Researcher: What is the target, and where does the antibody sit?

Modeller: It is the thylakoid-associated protein slr0729 from Synechocystis sp. The site spans a helix, the acidic loop after it, and the C-terminal helix and tail. All structures and binding changes here are computed, with no measurement to confirm them.

Researcher: The target sequence is: MTSTTPEIEALAADIGEQIAIDVAKWNLFLAEAHLHIPLAERVYPLLEKDELGRAGVEAALKDLSVAIGGGKVNISLLDALSSTMVNRLLTLLEEYQSKNF

The starting antibody Fv, numbered sequentially along each chain, is: VH: QVQLVQSGAEVKKPGASVKVSCKASGYTYTTVMIHWVRQAPGQGLEWMGRIHVKDGVTKYAPRLQDRVTMTRDTSTSTVYMELSSLRSEDTAVYYCARRGDYNGGSMAYWGQGTTVTVSS VL: DVVMTQSPLSLPVTLGQPASISCKSSQSYPLSQGSSSLNWFQQRPGQSPRRLIYEASKRASGVPDRFSGSGSGTDFTLKISRVEAEDVGVYYCMQKLPGLITFGQGTRLEIK

In silico complex, binder last:
């Protein structure tokens, strides 16, 4: 059990400002959805271990839930992101790793 | 299938420089970090540093940081490792290595190696 | 400076018998989840290194299940349950730290 660190908060800010849910009529950045910190916490270990890859990022996204349809239906965050957004997330994580690790 | 193809063997005199290339081919979503690792004859592996191909950001092993320079040419998907002020102890096989795209994992793919011989 | 120390440095083994290689780090570097980025590589004679194990215990793609890794903190072990002729070579542990990658000195596995 670890507290959020400044490093994780910095990554979360980048994620939250660049990655958006875009499902049907719903367009919302992850910071606004309050998913940027939970996602950063799940992907940060991949950067630390130098194990970043698409499978690990998709697993982190699958582990997070988004309520839609007025809260009646839950889908994974992976399902709530376009393929373009998943690719953008991977690029963001690679660039973050390059600068910080 | 990702392949890393390195430039050919080099023979150099002490005090010279050598520049080894590593060209990536095959499928990739993004260009990721390329590591350089060397191995002197009969000895173990020594990490030299790495470069992120897209942004050019480098990190070097402290022992070598004064003599090693890594660069890239994104148009040809090629990275370069240059080692200056060569000494006989720099005689080694020089490898490039990168992580896998889907499953990740540092140094999942390795080049064939480039033999650099430093002799008078 | 972090030093990765392998033992033994030379490991003669009879075909079909188990082999065990130790890797010890001079310092513990806890990651955000308290785990280590320990890897194991195999280098067969005349070949480039090949990754066997990552994250201390996960087998890389295409690695036979007779290879296993374990350990945490500063102490790690690579095991081969039954050595085959193709397992001859040198085995290296490697750990990623912030801004630095360190290899062990290697363990030469030979068939006696």
């Amino acid at each position: 059990m670890t507290s959020t660190t400044p490093e994780i908060e910095a990554l979360a800010a980048d994620i939250g400002e660049q990655i958006a849910i875009d499902v049907a009529k719903w367009n919302l950045f992850l910071a606004e959805a309050h998913l940027h910190i939970p996602l950063a916490e799940r992907v940060y270990p991949l950067l630390e271990k130098d194990e970043l890859g698409r499978a690990g990022v998709e697993a982190a996204l699958k582990d997070l839930s988004v309520a839609i349809g007025g809260g009646k239906v839950n889908i994974s965050l992976l399902d709530a992101l376009s393929s373009t957004m998943v690719n953008r997330l991977l690029t963001l994580l690679e660039e973050y790793q390059s600068k910080n690790f | 299938q990702v392949q890393l193809v390195q430039s050919g063997a080099e023979v150099k005199k002490p005090g010279a420089s050598v520049k080894v290339s590593c060209k990536a081919s095959g499928y990739t979503y993004t260009t990721v970090m390329i590591h350089w690792v060397r191995q002197a004859p009969g000895q173990g592996l020594e990490w030299m540093g790495r470069i992120h191909v897209k942004d050019g950001v480098t990190k070097y092993a402290p022992r070598l940081q004064d003599r090693v320079t890594m660069t890239r040419d994104t148009s040809t998907s090629t990275v370069y490792m240059e080692l200056s002020s060569l000494r006989s102890e720099d005689t080694a096989v020089y490898y490039c290595a990168r992580r896998g795209d889907y499953n990740g994992g540092s140094m999942a793919y390795w080049g064939q190696g480039t033999t650099v011989t430093v002799s008078s | 400076d972090v030093v990765m120390t392998q033992s033994p440095l030379s490991l003669p083994v009879t075909l079909g018998q188990p082999a065990s290689i130790s890797c010890k780090s001079s310092q513990s570097y806890p990651l955000s989840q308290g785990s280590s980025s320990l890897n194991w590589f195999q280098q067969r004679p005349g070949q480039s290194p090949r990754r066997l194990i990552y994250e201390a215990s996960k087998r890389a793609s295409g690695v036979p299940d007779r290879f296993s890794g374990s350990g945490s903190g500063t102490d790690f072990t690579l095991k081969i349950s039954r050595v085959e002729a193709e397992d001859v070579g040198v085995y290296y542990c490697m750990q990623k730290l912030p801004g630095l990658i360190t290899f062990g000195q290697g363990t030469r596995l030979e068939i006696k």

Heavy-chain M33 rests against target Q97 and S98. Would the M33->Y variant be a stronger or a weaker candidate?

Modeller: Far weaker, the predictions suggest. No reliable pose emerges, so contacts cannot explain why.

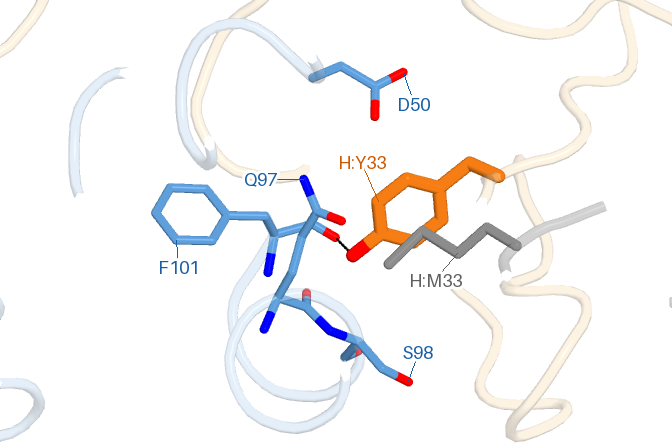
Heavy-chain M33->Y, with the old side chain gray, the new one orange, and target D50, Q97, S98 and F101 blue. The close-ups each come from a single predicted structure, whose polar contacts are dashed; a bond that most other predictions lack is treated as absent in the text.

Researcher: Light-chain S35 hydrogen-bonds to target K49. Is the S35->Q variant going to bind worse?

Modeller: Yes, worse, as modelled. Glutamine touches K49 without that bond, perhaps being too long to place its amide well. Heavy-chain D55 also loses its bond to target S98.

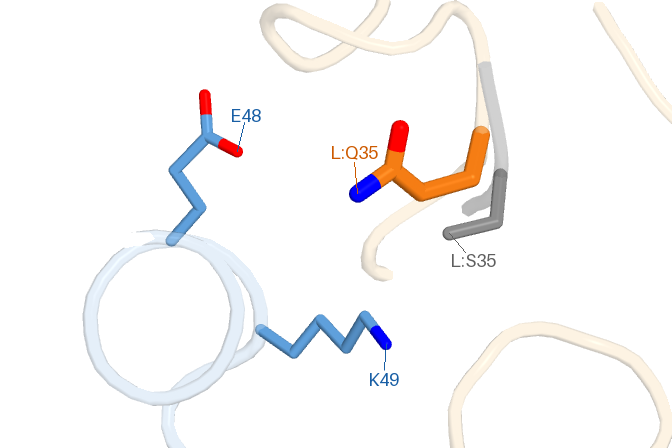
Light-chain S35->Q beside target E48 and K49.

Researcher: Heavy-chain T31 grazes target E94, heavy-chain N103 grazes target E51 and A55, and light-chain P98 has no stable contact. With T31->S, N103->P and P98->K, does the variant hold on more tightly?

Modeller: Seemingly yes, with a large predicted gain, and it becomes the parent sequence. The pose shifts: serine packs against E94, while heavy-chain Y29 gains contacts with target L52 and G53 and a hydrogen bond to E94. The proline only brushes E51, and the lysine finds no lasting partner. The new seating may explain the gain, but no single mutation can take credit.

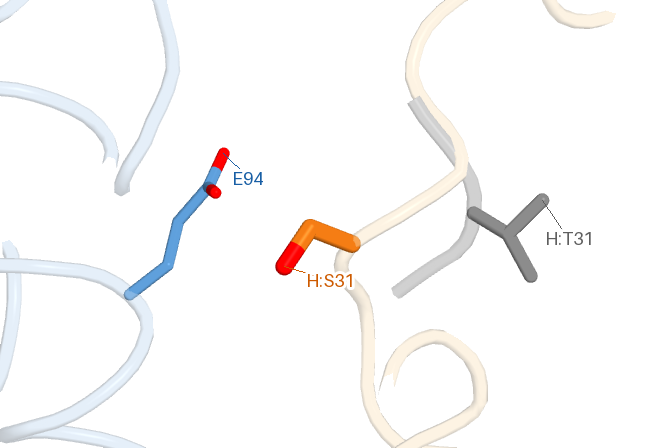
Heavy-chain T31->S near target E94, with the old binder laid onto the new pose.

Researcher: Heavy-chain V57 hardly reaches target S98. Does V57->I sacrifice binding strength?

Modeller: No, predicted strength is preserved. The longer side chain meets S98, but heavy-chain Y29 leaves target L52 and heavy-chain K59 leaves target F101, possibly cancelling the benefit. The parent sequence stays.

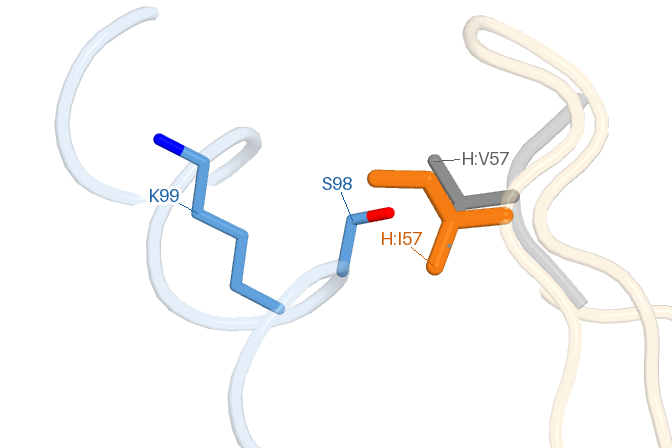
Heavy-chain V57->I beside target S98 and K99.

Researcher: Heavy-chain M33 contacts target Q97, heavy-chain V57 grazes target S98, and light-chain Q33 lies against target P45. Would M33->N, V57->N and Q33->Y make a stronger or a weaker candidate?

Modeller: Neither; it seems equivalent in the predictions. Heavy-chain N57 hydrogen-bonds to S98, and the tyrosine covers target P45 and K49. However, heavy-chain N33 only skims target F101, and light-chain E55 loses its salt bridge to K49, so gains and losses may balance.

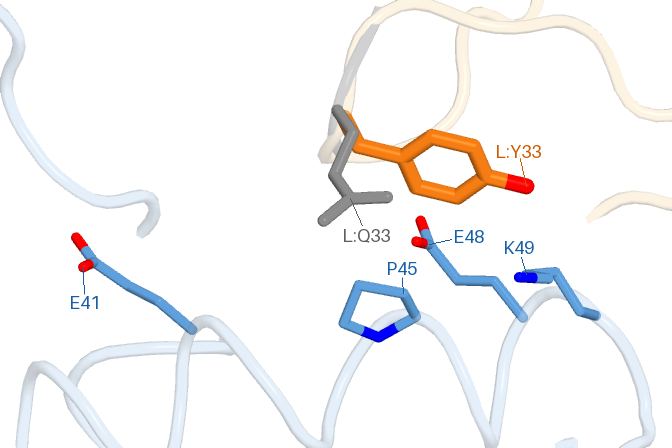
Light-chain Q33->Y among target E41, P45, E48 and K49.

Researcher: Light-chain P30 has no consistent target contact. Is the P30->L variant going to bind worse?

Modeller: No, about equally, by prediction. Leucine reaches target M1, but a chain terminus is probably too mobile to offer much.

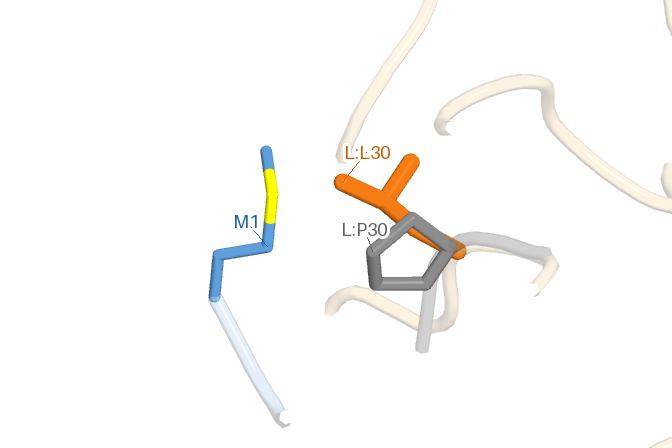
Light-chain P30->L beside target M1.

Researcher: Heavy-chain Y29 lies against target L52, G53 and E94, hydrogen-bonding to the last. Does the Y29->S variant hold on more tightly?

Modeller: Seemingly not; its modelled grip loosens greatly. Serine keeps none of those contacts, probably because it is too short to span the target's loop and helix.

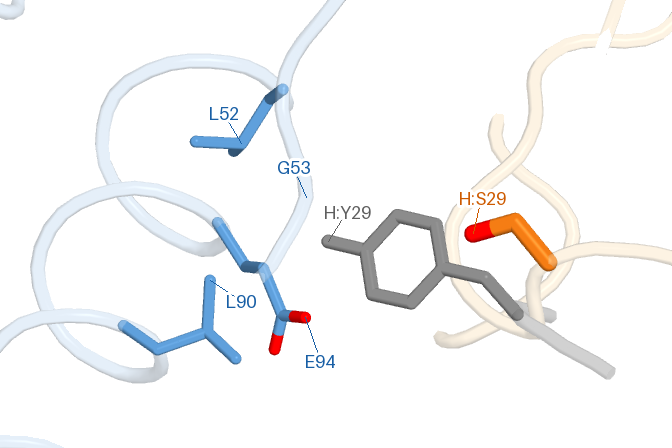
Heavy-chain Y29->S near target L52, G53, L90 and E94.

Researcher: Heavy-chain M33 touches target Q97, and heavy-chain Y102 touches target E51 and G56. Do M33->L and Y102->L sacrifice strength?

Modeller: No, computed strength is preserved. Heavy-chain L102 still meets E51, while heavy-chain L33 makes only glancing contacts. A new hydrogen bond from heavy-chain H52 to Q97 may compensate.

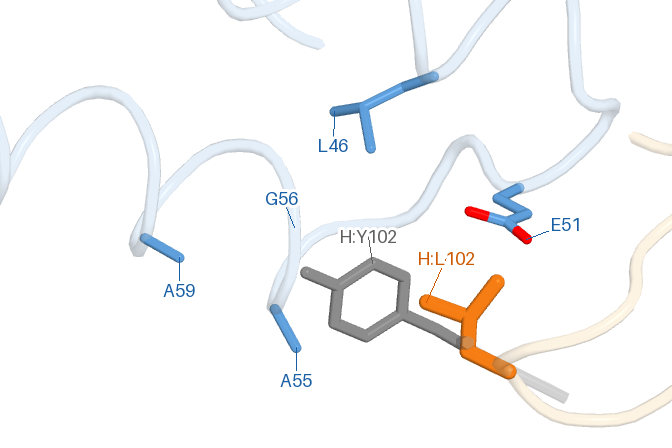
Heavy-chain Y102->L near target E51, A55 and G56.

Researcher: Heavy-chain Y29->F removes the hydroxyl from the tyrosine that bonds to target E94. Would this variant be stronger or weaker?

Modeller: Weaker, it seems from the predictions. Phenylalanine makes no persistent target contact despite keeping the ring, which suggests that the hydrogen bond holds the ring in place.

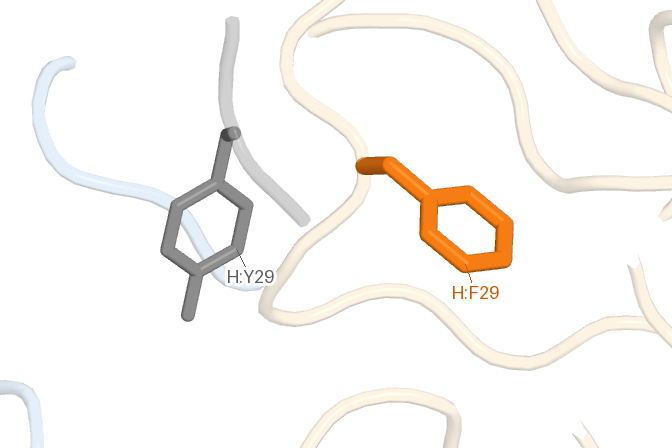
Heavy-chain Y29->F, with the old binder laid onto the new pose and no target residue close enough to draw.

Researcher: Heavy-chain S106 hydrogen-bonds to target D50. Is the S106->I variant going to bind worse?

Modeller: No, it is expected to bind about equally. Isoleucine only brushes target K49 and D50, so the serine's bond appears dispensable.

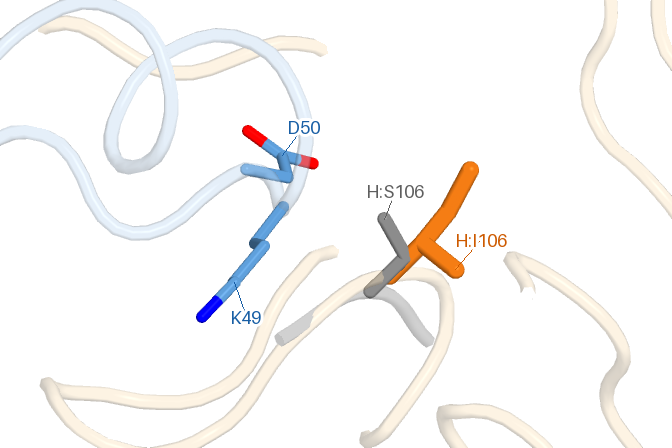
Heavy-chain S106->I beside target K49 and D50.

Researcher: Heavy-chain K59 rests on target F101. Does the K59->D variant hold on more tightly?

Modeller: Seemingly not; its predicted grip loosens sharply, leaving no dependable pose. F101 ends the target chain, so aspartate might both lose the packing and repel the terminal carboxylate.

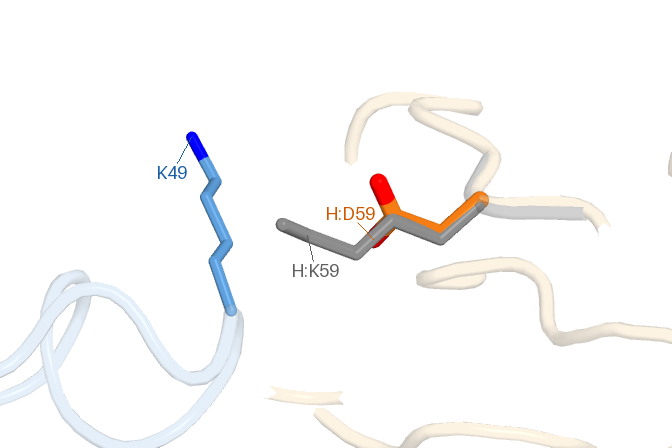
Heavy-chain K59->D with target K49, the old binder laid onto the new pose.

Researcher: Heavy-chain M33 and H52 touch target Q97 and S98 respectively, and light-chain Q33 touches target P45. Do M33->F, H52->F and Q33->D sacrifice strength?

Modeller: No, modelled strength is preserved. Those contacts persist, heavy-chain F33 adds target F101, and the aspartate forms a salt bridge with target K49. Heavy-chain Y29 loses its loop contacts and hydrogen bond, perhaps offsetting this. A ring can apparently fit at heavy-chain 33 in this company, so bulk alone may not explain the tyrosine result there.

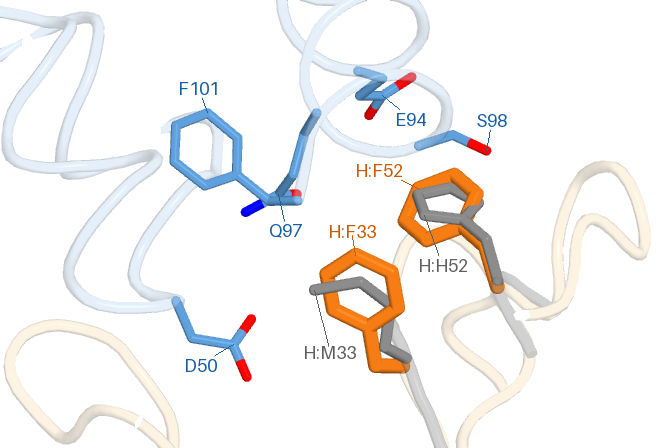
Heavy-chain M33->F and H52->F near target Q97, S98 and F101.

Researcher: Heavy-chain S31 contacts target E94, and light-chain Q33 contacts target P45. Would S31->T with Q33->D be a stronger or a weaker candidate?

Modeller: Neither; it is predicted to be equivalent. Threonine hydrogen-bonds to the backbone of target L52, and aspartate pairs with target K49. Heavy-chain Y29 again loses its loop contacts and E94 bond, so one set of interactions seems to replace another.

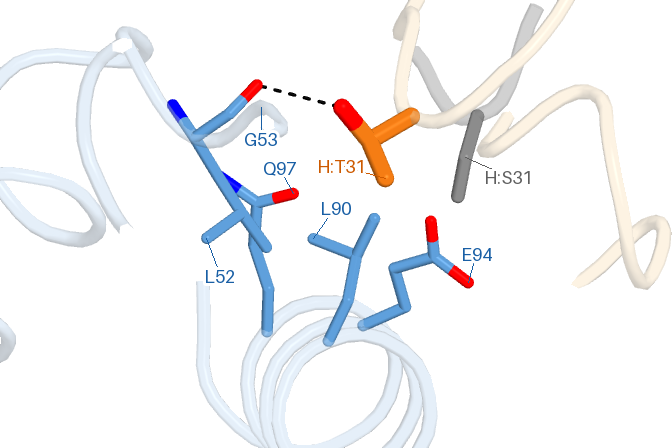
Heavy-chain S31->T near target L52, G53 and E94.

Researcher: Heavy-chain S106->R replaces the serine bonded to target D50. Is this variant going to bind worse?

Modeller: Yes, worse, by computation. Arginine lies against D50 and bonds to the backbone of target E48, but forms no salt bridge. Its charge may sit poorly near target K49.

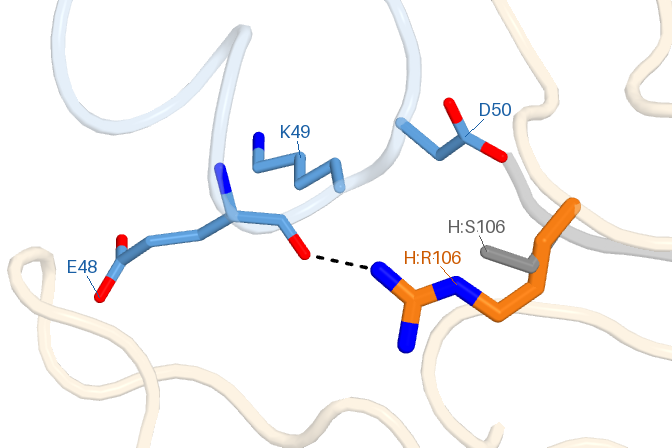
Heavy-chain S106->R beside target E48, K49 and D50.

Researcher: Heavy-chain M33 touches target Q97. Heavy-chain R99 contacts target D50 and E51 and bonds to the backbone of D50 and L52. Does the variant with M33->K and R99->Y hold on more tightly?

Modeller: Seemingly not; its computed grip is far looser, and no trustworthy pose appears. Losing arginine's hold on the acidic loop is a plausible cause, as is burying a lysine, but the two cannot be separated.

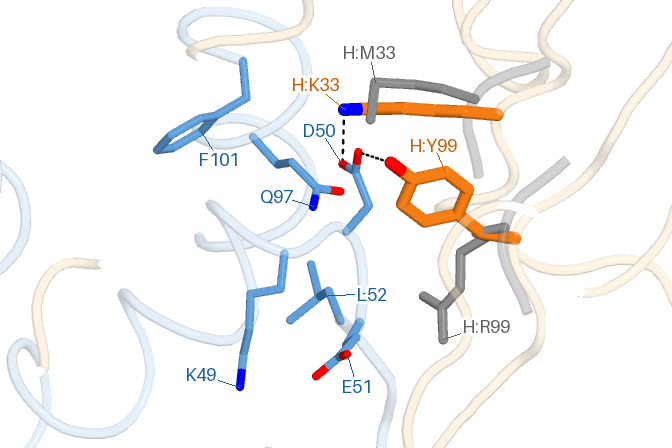
Heavy-chain R99->Y and M33->K with target D50, E51, L52 and Q97.

Researcher: Light-chain Q33 rests on target P45. Does Q33->D alone sacrifice strength?

Modeller: No, predicted strength improves slightly, and this becomes the parent sequence. Aspartate keeps the P45 contact and adds a salt bridge to target K49, the likely source of the gain.

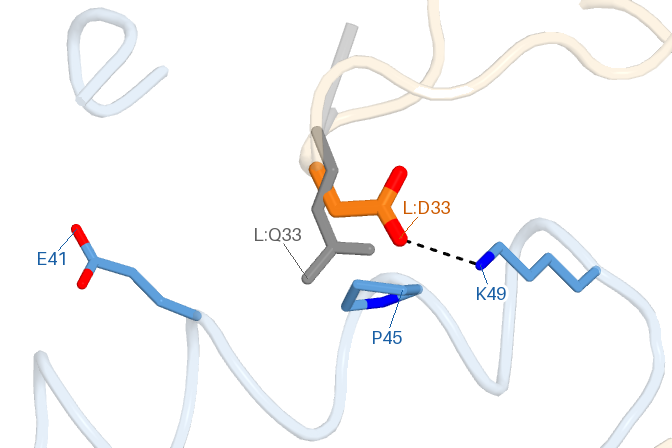
Light-chain Q33->D near target E41, P45 and K49.

Researcher: Heavy-chain Y102 now touches target L46, E51, A55 and G56, while heavy-chain S106 bonds to target D50. Would Y102->R with S106->R be stronger or weaker?

Modeller: Weaker, the predictions indicate. Heavy-chain R102 finds no stable partner, and heavy-chain R106 again meets target D50 and the E48 backbone. Since S106->R is unfavorable alone, the cost of losing the tyrosine is unclear.

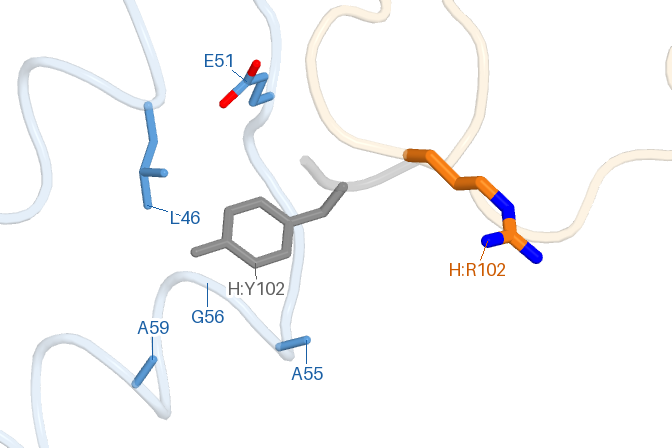
Heavy-chain Y102->R near target L46, E51, A55 and G56.

Researcher: Heavy-chain S31 touches target E94, heavy-chain G104 skims target E51, and heavy-chain S106 bonds to target D50. Is the variant with S31->T, G104->S and S106->H going to bind worse?

Modeller: Yes, worse, as modelled. The first two positions keep similar contacts, while histidine moves to target K49 and bonds to its backbone. Heavy-chain Y29 loses its loop contacts and hydrogen bond, as in the earlier S31->T variant, which may contribute.

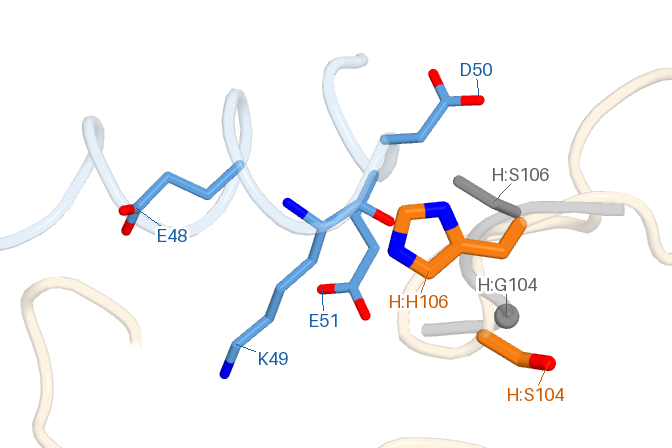
Heavy-chain S106->H and G104->S beside target E48, K49, D50 and E51.

Researcher: Heavy-chain S106 bonds to target D50, and light-chain D33 touches target P45 and pairs with target K49. Do S106->F and D33->Q sacrifice strength?

Modeller: No, predicted strength improves slightly, making this the parent sequence. Phenylalanine packs against D50, and glutamine keeps P45 without the salt bridge. Heavy-chain S31 gains a bond to target E94, while heavy-chain Y102 loses several contacts. Because D33->Q undoes a small gain, the phenylalanine is probably responsible, perhaps by covering more of the loop without adding charge.

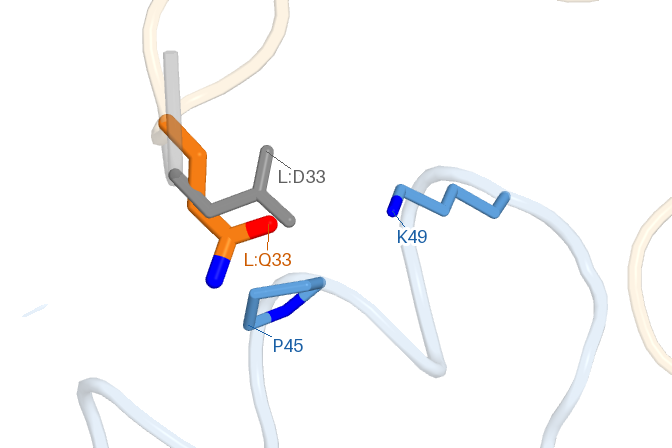
Light-chain D33->Q beside target P45 and K49.

Researcher: Which design comes out best overall?

Modeller: That last variant, predicted to bind far better than the start. It carries heavy-chain T31->S, N103->P and S106->F, plus light-chain P98->K.

Its sequence is: VH: QVQLVQSGAEVKKPGASVKVSCKASGYTYTSVMIHWVRQAPGQGLEWMGRIHVKDGVTKYAPRLQDRVTMTRDTSTSTVYMELSSLRSEDTAVYYCARRGDYPGGFMAYWGQGTTVTVSS VL: DVVMTQSPLSLPVTLGQPASISCKSSQSYPLSQGSSSLNWFQQRPGQSPRRLIYEASKRASGVPDRFSGSGSGTDFTLKISRVEAEDVGVYYCMQKLKGLITFGQGTRLEIK

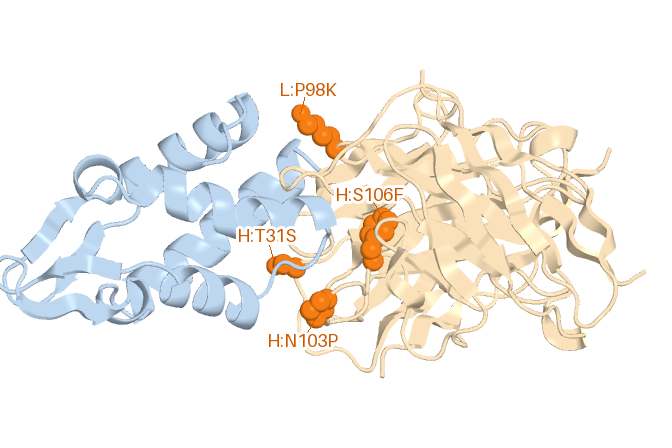
The final complex, with the target pale blue, the binder pale orange and side chains that differ from the start as orange spheres.

Researcher: What does this target want from a binder?

Modeller: The predictions favor tyrosine at heavy-chain 29, bridging target L52, G53 and E94, although some variants lose those contacts at no net cost. Beside it, they lean toward a small serine at heavy-chain 31. Against the target's acidic loop, they favor keeping heavy-chain R99 and, modestly, placing phenylalanine at heavy-chain 106.

At the target's C-terminal end, they favor lysine over aspartate at heavy-chain 59, with heavy-chain R50 and D55 supplying hydrogen bonds. Heavy-chain 33 suits methionine and tolerates leucine, asparagine or phenylalanine in combinations. Light-chain L31, S32 and E55 hold target E48 and K49 through packing, hydrogen bonds and a salt bridge, and aspartate at light-chain 33 can add a little.

The predictions argue against serine or phenylalanine at heavy-chain 29, tyrosine at heavy-chain 33, arginine at heavy-chain 106, glutamine at light-chain 35, and heavy-chain M33->K with R99->Y. Extra positive charge is not automatically favored beside this acidic loop, and a new contact seems worth little when it displaces an existing one.